Predicted effects of swaps in a minibinder against a clostridial DUF2344 protein

Target, a DUF2344 domain-containing protein from Clostridia: MKLRMKFNKGRPVMFISHLDMIRTFERSFRRADLPLAFTQGFNPRPRISFTPALSVGITSSSEYMDVEFEETVSPEDAVTRLNAVLPEGIQIIKAETADNKIPLSVVNAATYMVKTALDEENPDELEKAINNLLNREEIIIEKSTKSGAKSVNIAPFIYNMKLLSNTNGTADICMEVSIGQQGSASPKLIIFELEKLLAKKLEIVSTHREEIFYLNENNKILPL

Starting binder, 63 residues: MNWLDIVLKYFDEEEKEEEVSFVYNKMYESDEFAEEIIEALYILAENGDYDKYKEVLEKYKNR

This is the structural model for those sequences.
């Protein structure tokens, strides 16, 4: 049977890589004595898949994995047993059968909450910079690759931004962006571009991934 | 040593997070890809040769 599980990645583990998270889950299924299914052949692999990687240093309340078991396991029992062995900062929030749900491989969008520190600025200036950035057709970033520098336009990967609050020297910015292999815009890069527009430092205090989902022509479909 | 140990040893995490995520999920979807990419990772670990790995990725990138 296949279960889809929603889990978090909290501050105690926010600097653990995606690959280390994968290893942690594989070990945790063994410790929980859950009947994890494996592929056949010379190199058996656990039947687990994940949504696109969460960058090191970012916390999340909405990560997902699909897990196949060799036998029927109640979702509540799987959650209870797995949470009993998972390290601090990782909890399974809920689990459901994976039937009639979008494949995790199609997940292509995320919402982030970014808290920044700034001086006592007029909130209109930051909001104007956000709107300016959203209206750009080109935002060119240079990436270093093994074969040299490459220019990438990230403007198509920024879907929306909202200034939610700007008080007491901090600003909360909600960002909706593309993620995955087709292209992405990281919150850090977006903040850097906002700094250029403002000609002021926006120190990132925290970055949190609130949601990940499939975005298809204005349809937003959550994995659970 | 399994394929995850090879990935950890030979790839920079921050530069390859999206690539690792793609490979791991694609192995879930395709046993053919999994066999080819694991073989390519063992070649990388044995010889330091990335060419087969890159070839397998390109073969399956649009599938």
């Amino acid at each position: 049977m296949k279960l889809r599980m929603k889990f978090n990645k909290g501050r105690p583990v926010m600097f653990i890589s995606h690959l280390d998270m994968i290893r942690t889950f594989e070990r945790s299924f063994r410790r929980a004595d859950l009947p994890l299914a494996f592929t056949q052949g010379f190199n058996p692999r656990p039947r687990i898949s994940f949504t696109p990687a969460l960058s090191v240093g970012i916390t999340s309340s909405s990560e997902y994995m699909d897990v196949e078991f060799e036998e029927t396991v109640s979702p509540e029992d799987a959650v209870t047993r797995l949470n009993a062995v998972l390290p601090e900062g990782i909890q399974i929030i809920k689990a459901e059968t994976a039937d009639n749900k979008i494949p995790l491989s199609v997940v292509n969008a995320a919402t982030y909450m970014v808290k920044t520190a700034l001086d006592e600025e007029n909130p209109d200036e930051l909001e104007k910079a956000i709107n300016n950035l959203l209206n750009r057709e080109e935002i060119i970033i240079e990436k270093s690759t093994k074969s040299g520098a490459k220019s990438v336009n990230i403007a198509p990967f920024i879907y929306n931004m909202k200034l939610l609050s700007n008080t007491n020297g901090t600003a909360d910015i909600c960002m909706e962006v593309s993620i995955g292999q087709q292209g992405s815009a990281s919150p850090k890069l977006i903040i850097f571009e906002l700094e250029k527009l403002l000609a002021k430092k926006l120190e990132i205090v925290s970055t949190h991934r609130e949601e990940i989902f499939y975005l298809n022509e204005n349809n937003k479909i959550l994995p659970l | 040593m399994n394929w995850l140990d090879i990935v950890l040893k030979y790839f920079d995490e921050e530069e390859k997070e999206e690539e690792v995520s793609f490979v791991y999920n694609k192995m879930y979807e395709s046993d053919e890809f999994a066999e080819e990419i694991i073989e390519a990772l063992y070649i990388l670990a044995e010889n330091g040769d990335y060419d087969k790995y890159k070839e397998v990725l390109e073969k399956y990138k649009n599938r």

In the starting complex, the binder's first helix lay against target L19 and R23. Its second helix ran from target H18 to the strand formed by target I48, S49 and F50, and its third met the loop carrying target R45. Nothing was measured in a laboratory: all structures and outcomes were computed. Each mutant was made from, and compared with, the best design so far, called the working design.

1. The L4E+M27F mutant was predicted to associate with the target less readily than the starting binder, and was set aside. Binder L4 had rested on target L19, while binder M27 lay against target R45 and hydrogen-bonded to it through the backbone. The mutant could not be placed reliably. A charge beside a leucine and a rigid ring replacing a flexible chain were both plausible costs.

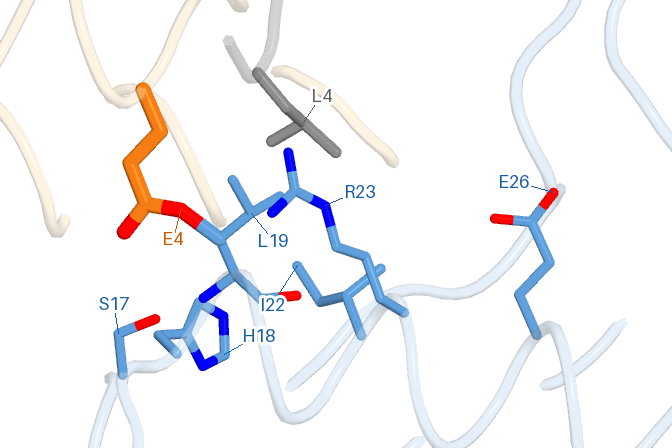
The L4E swap, with the old side chain in gray, the new one in orange, and target residues including L19, I22 and R23 in blue. Throughout, dashed lines are the polar contacts of just the one model drawn; the text goes by what most predictions agree on, which may be fewer bonds.

2. For K16L+A34R, predicted binding was down, and neither swap was kept. Binder K16 had no lasting contact with the target, whereas binder A34 sat against target R45. An arginine there may have crowded and repelled R45, but no dependable model of the complex emerged, and K16L was not tested alone.

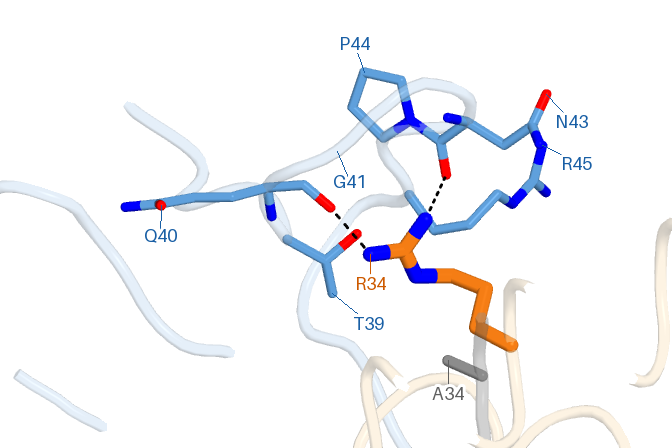
The A34R swap, shown with target N43, P44 and R45.

3. Predicted affinity for N2D+L8E was greatly improved, and this mutant became the working design. Binder L8 had lain against target L19 and R23. E8 kept the L19 contact and formed a salt bridge with R23, despite approaching the like-charged target D20. Binder N2 had grazed R23, and D2 had no steady partner in this model. Binder E17 also shifted its hydrogen bonding from target H18 to S55 and V56. Added negative charge near R23 probably helped, though neither swap was isolated.

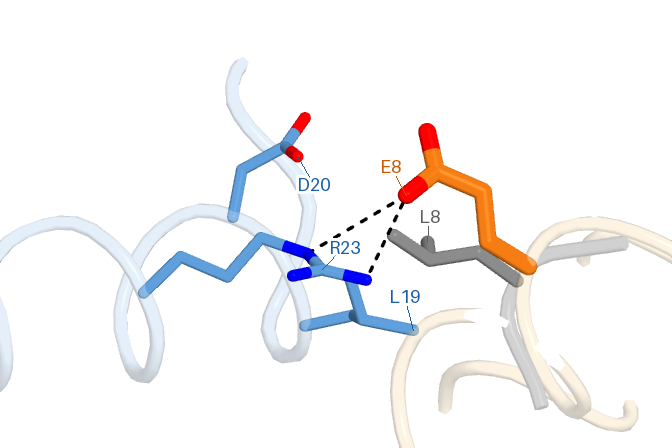
The L8E swap, shown with target L19, D20 and R23.

4. The Y28H mutant was expected to bind far more weakly than the working design, and was dropped. Binder Y28 had lain across target R47, I48 and S49, hydrogen-bonding to target K2 and E68 and, through its backbone, to R47. Histidine still touched R47 and S49 but made none of these bonds, suggesting that the shorter ring took up space without reaching the polar partners.

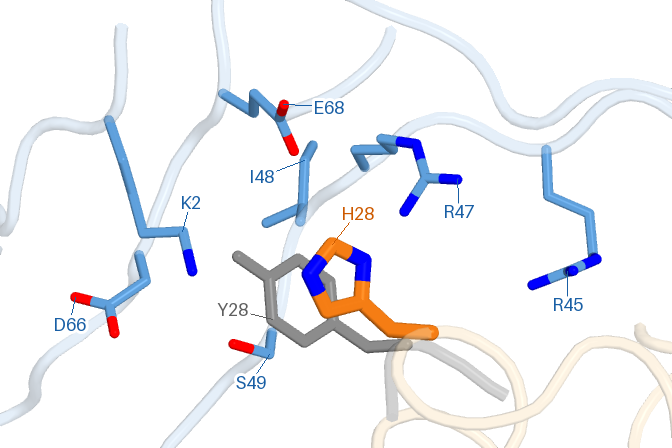
The Y28H swap, shown with target K2, R47, S49 and E68.

5. Carrying F11A, the binder was predicted to attach more firmly, and the swap was retained. Binder F11, in a loop, had made no steady target contact, and A11 only brushed target K146. Its neighbors gained more: the Y10 backbone hydrogen-bonded to K146, and D12 met target T145 and bonded to the K146 backbone. Binder E17 lost its bonds to target S55 and V56. Removing the ring may have let the two loops approach each other.

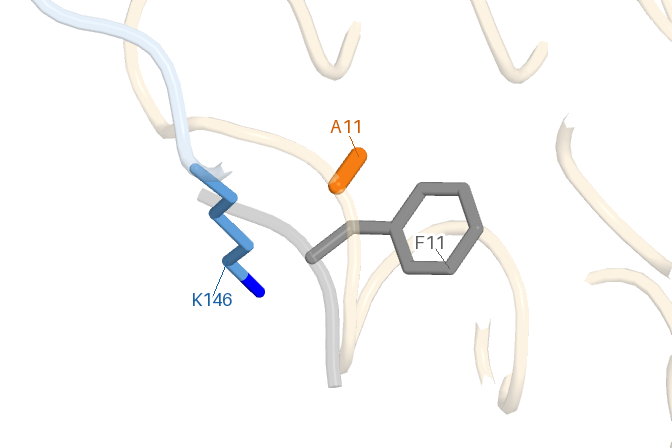
The F11A swap near target K146, with the old binder laid onto the new pose.

6. When Y50R was put into the binder, computed affinity fell, so tyrosine stayed. Binder Y50, in the fourth helix, had no regular contact with the target. The arginine came up against target K146, and repulsion between these positive side chains was the likely cost.

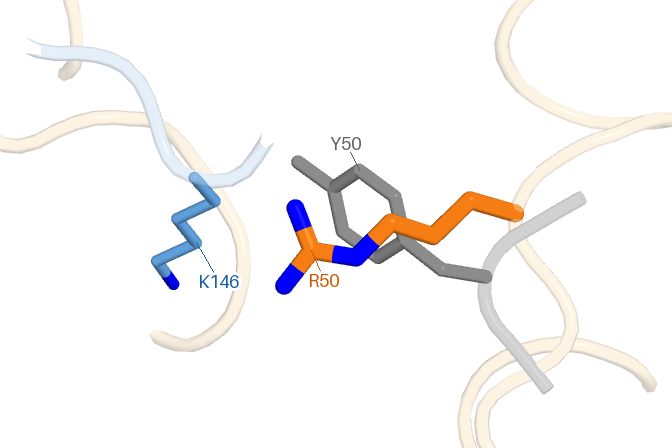
The Y50R swap, shown with target K146.

7. The S21R+E29Y mutant was predicted to associate far less readily than the working design, and was discarded. Binder S21 had fitted against target H18 and A53, while binder E29 only skimmed target S105. Arginine may have been too large for the serine's space, but the mutant's position on the target was uncertain and the swaps could not be separated.

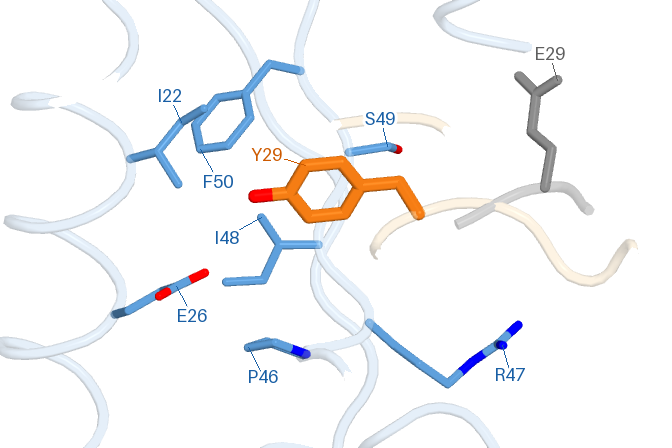
The E29Y swap, with the mutant laid onto the earlier design's pose and target R47, I48, S49 and F50 drawn.

8. The call for Y24F+M27Y was a drop in predicted binding, and the working design stood. At binder position 24, phenylalanine stayed against target I22 and F50, but lacked the hydroxyl that had bonded to target E26. Binder Y27 still lay on target R45, exchanging M27's backbone bond with that residue for a bond to the target N43 backbone. Binder M1 gained contact with R45, while binder D31 lost its salt bridge to it. The missing E26 bond was one plausible cause.

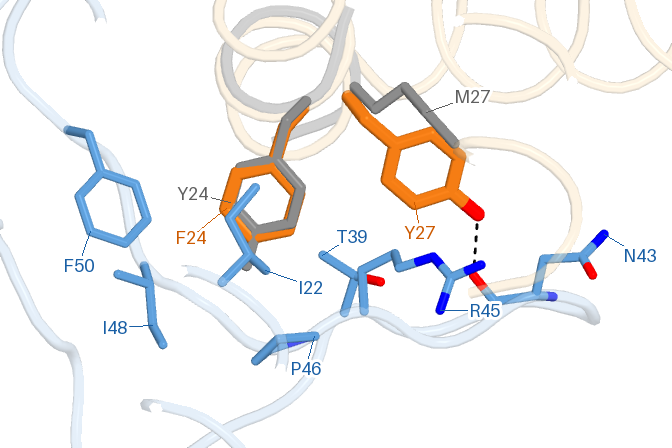
The Y24F+M27Y swaps, shown with target I22, N43, R45 and F50.

9. Predicted affinity for D5Y+D12S was severely compromised, and the pair was rejected. Binder D5's salt bridge with target R23 gave way to glancing tyrosine contacts with target L19 and R23. Binder S12 lost the hold that D12 had on target T145 and K146. Either loss could have accounted for the result.

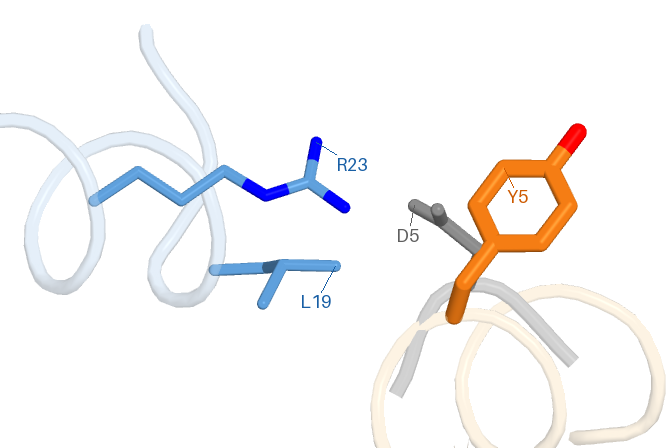
The D5Y swap, shown with target L19 and R23.

10. The W3V+Y28S mutant was expected to bind more tightly, and it became the working design. Binder position 3 had no steady target contact with either side chain. Binder Y28 had by now only rested on target R47 and S49, whereas S28 hydrogen-bonded through its backbone to R47 and also bonded to the target I48 backbone. Binder S21 left target A53 and bonded to target H18, and the salt bridge from binder D31 to target R45 was lost. Serine may have allowed a closer fit to the strand, although W3V could also have contributed.

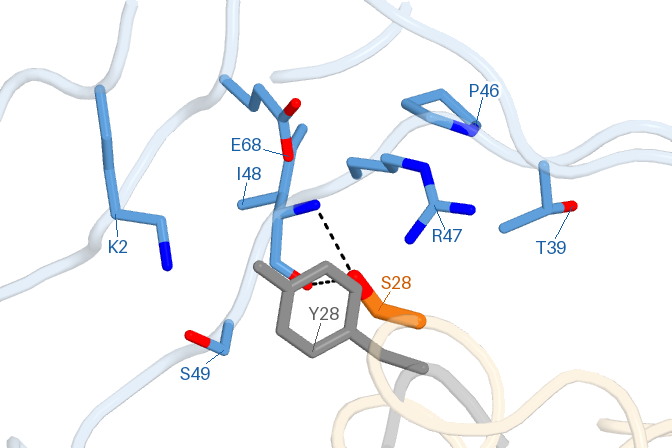
The Y28S swap, shown with target R47, I48, S49 and E68.

11. With S28V, the binder was predicted to attach less firmly, so serine was kept. Valine touched target R47 but lost the hydrogen bonds to target R47 and I48, and binder Y24 came away from I48. This single swap suggested that the serine's hydroxyl, its compact shape or both suited the edge of the strand.

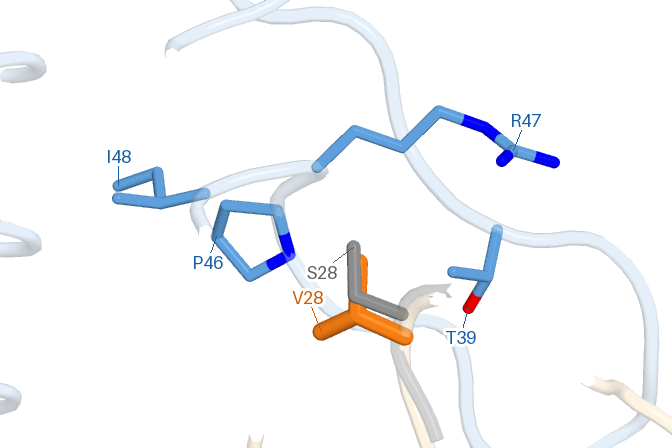
The S28V swap, shown with target P46, R47 and I48.

12. When E17M+S28H was introduced, computed affinity fell sharply, and neither swap was adopted. Binder E17 had lain against target S17 and V56 and bonded to the target H18 backbone, a role poorly suited to methionine. Histidine replaced binder S28, which had bonded to target R47 and I48, and it had already fared badly at that position. No reliable bound arrangement was obtained, so either swap may have been responsible.

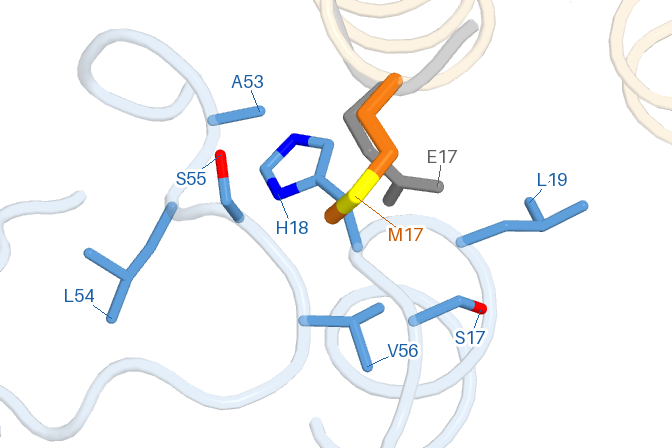
The E17M swap, shown with target S17, H18 and V56.

13. The E18L+S28Y mutant was modelled as associating less readily than the working design, and was not kept. Binder position 18 only grazed target P52 and A53, before and after. The restored binder Y28 lay on target R47 and S49 and bonded to target E68, but lacked the serine's bonds. Binder S21 moved from target H18 to A53, and binder Y24 lost target I48. This fitted a preference for serine at position 28, though E18L may have played a part.

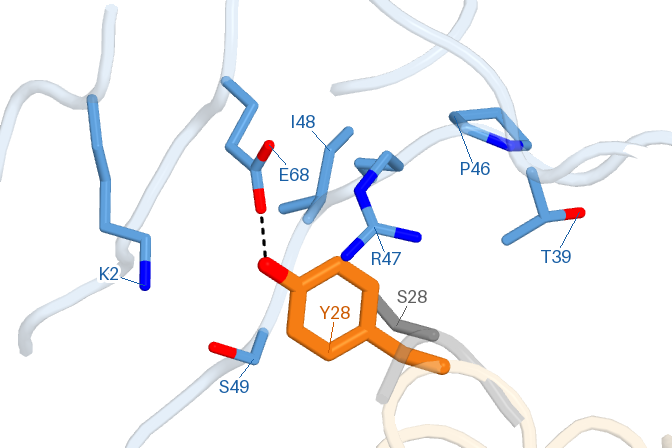
The S28Y swap, shown with target R47, I48, S49 and E68.

14. For E17Y+K61P, predicted binding was down steeply, and the working design was unchanged. Binder Y17 kept contact with target V56 but lost target S17 and the bond to the target H18 backbone. Binder E8 also lost a bond to S17, and binder M27 left target R45, though binder Y24 gained packing against target E26. Binder K61's faint contact with target Q181 disappeared, and proline may have disturbed the fourth helix, so the cause remained ambiguous.

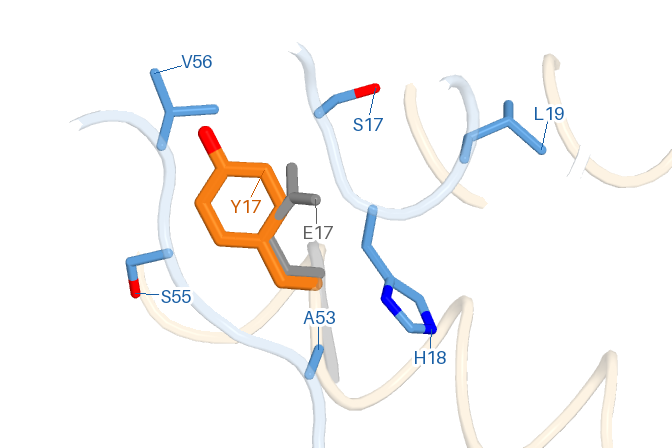
The E17Y swap, shown with target S17, H18 and V56.

15. Predicted affinity for E14N+D31Y was heavily compromised, and the mutant was set aside. Binder E14 had only brushed target K143 and S144, and binder D31 target T39 and Q40. Of these, just a light Q40 contact remained, which explained little. Despite some new contacts elsewhere, binder D12 lost target T145 and binder E17 lost target S17 and H18. A shifted pose or the reduced negative charge may have mattered.

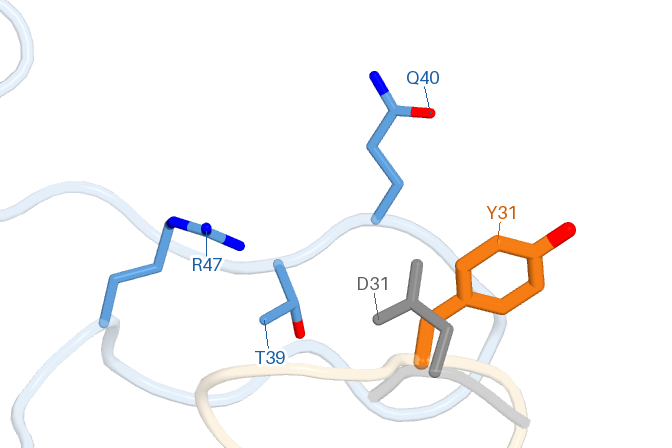
The D31Y swap, shown with target T39, Q40 and R47.

16. The D5E mutant was expected to bind about as tightly as the working design, which kept its aspartate. Binder E5 preserved the salt bridge with target R23 and also lay against that residue. Charge appeared to matter more here than side-chain length.

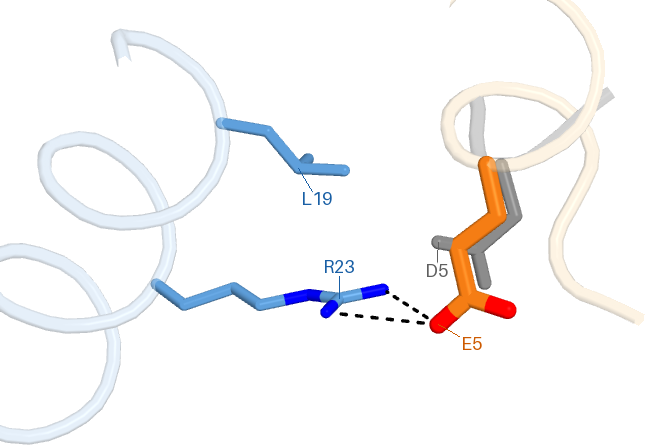
The D5E swap, shown with target L19 and R23.

The best design overall carried N2D+W3V+L8E+F11A+Y28S. Its interface was modelled with confidence, and its predicted binding was far stronger than that of the starting binder.

Final sequence: MDVLDIVEKYADEEEKEEEVSFVYNKMSESDEFAEEIIEALYILAENGDYDKYKEVLEKYKNR

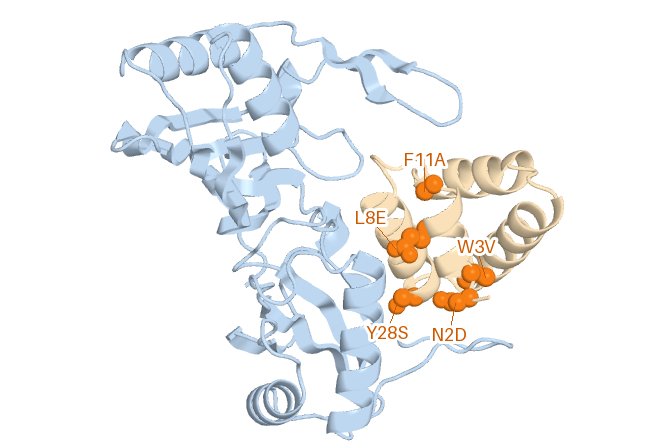
The whole final complex, with the target in pale blue, the binder in pale orange and the side chains that differ from the start as orange spheres.

The predictions favored acidic binder residues facing the target's arginines. In the final model, binder D2 formed salt bridges with target R23 and R45, and binder D5, where glutamate served about equally, paired with R23. Binder L4 and V20 supplied nonpolar cover for target L19, joined by binder E8, which also bonded to target S17. A small residue at binder position 11 was preferred, with binder Y10 and D12 engaging the target loop at K146.

Along the binder's second helix, the favored design had glutamate at 17 and serine at 21 for target H18, and tyrosine at 24 to cover target I22, I48 and F50 while bonding to target E26. Binder M27 lay on target R45, and the small polar N25 (never varied) and S28 bonded to the backbone of the target strand. The predictions disfavored a positive charge beside target K146, and valine or histidine at binder position 28. On the less certain evidence of paired swaps, they also disfavored bulk at binder position 21, loss of the hydroxyl at 24, and removal of the acids at 5, 12, 14, 17 and 31.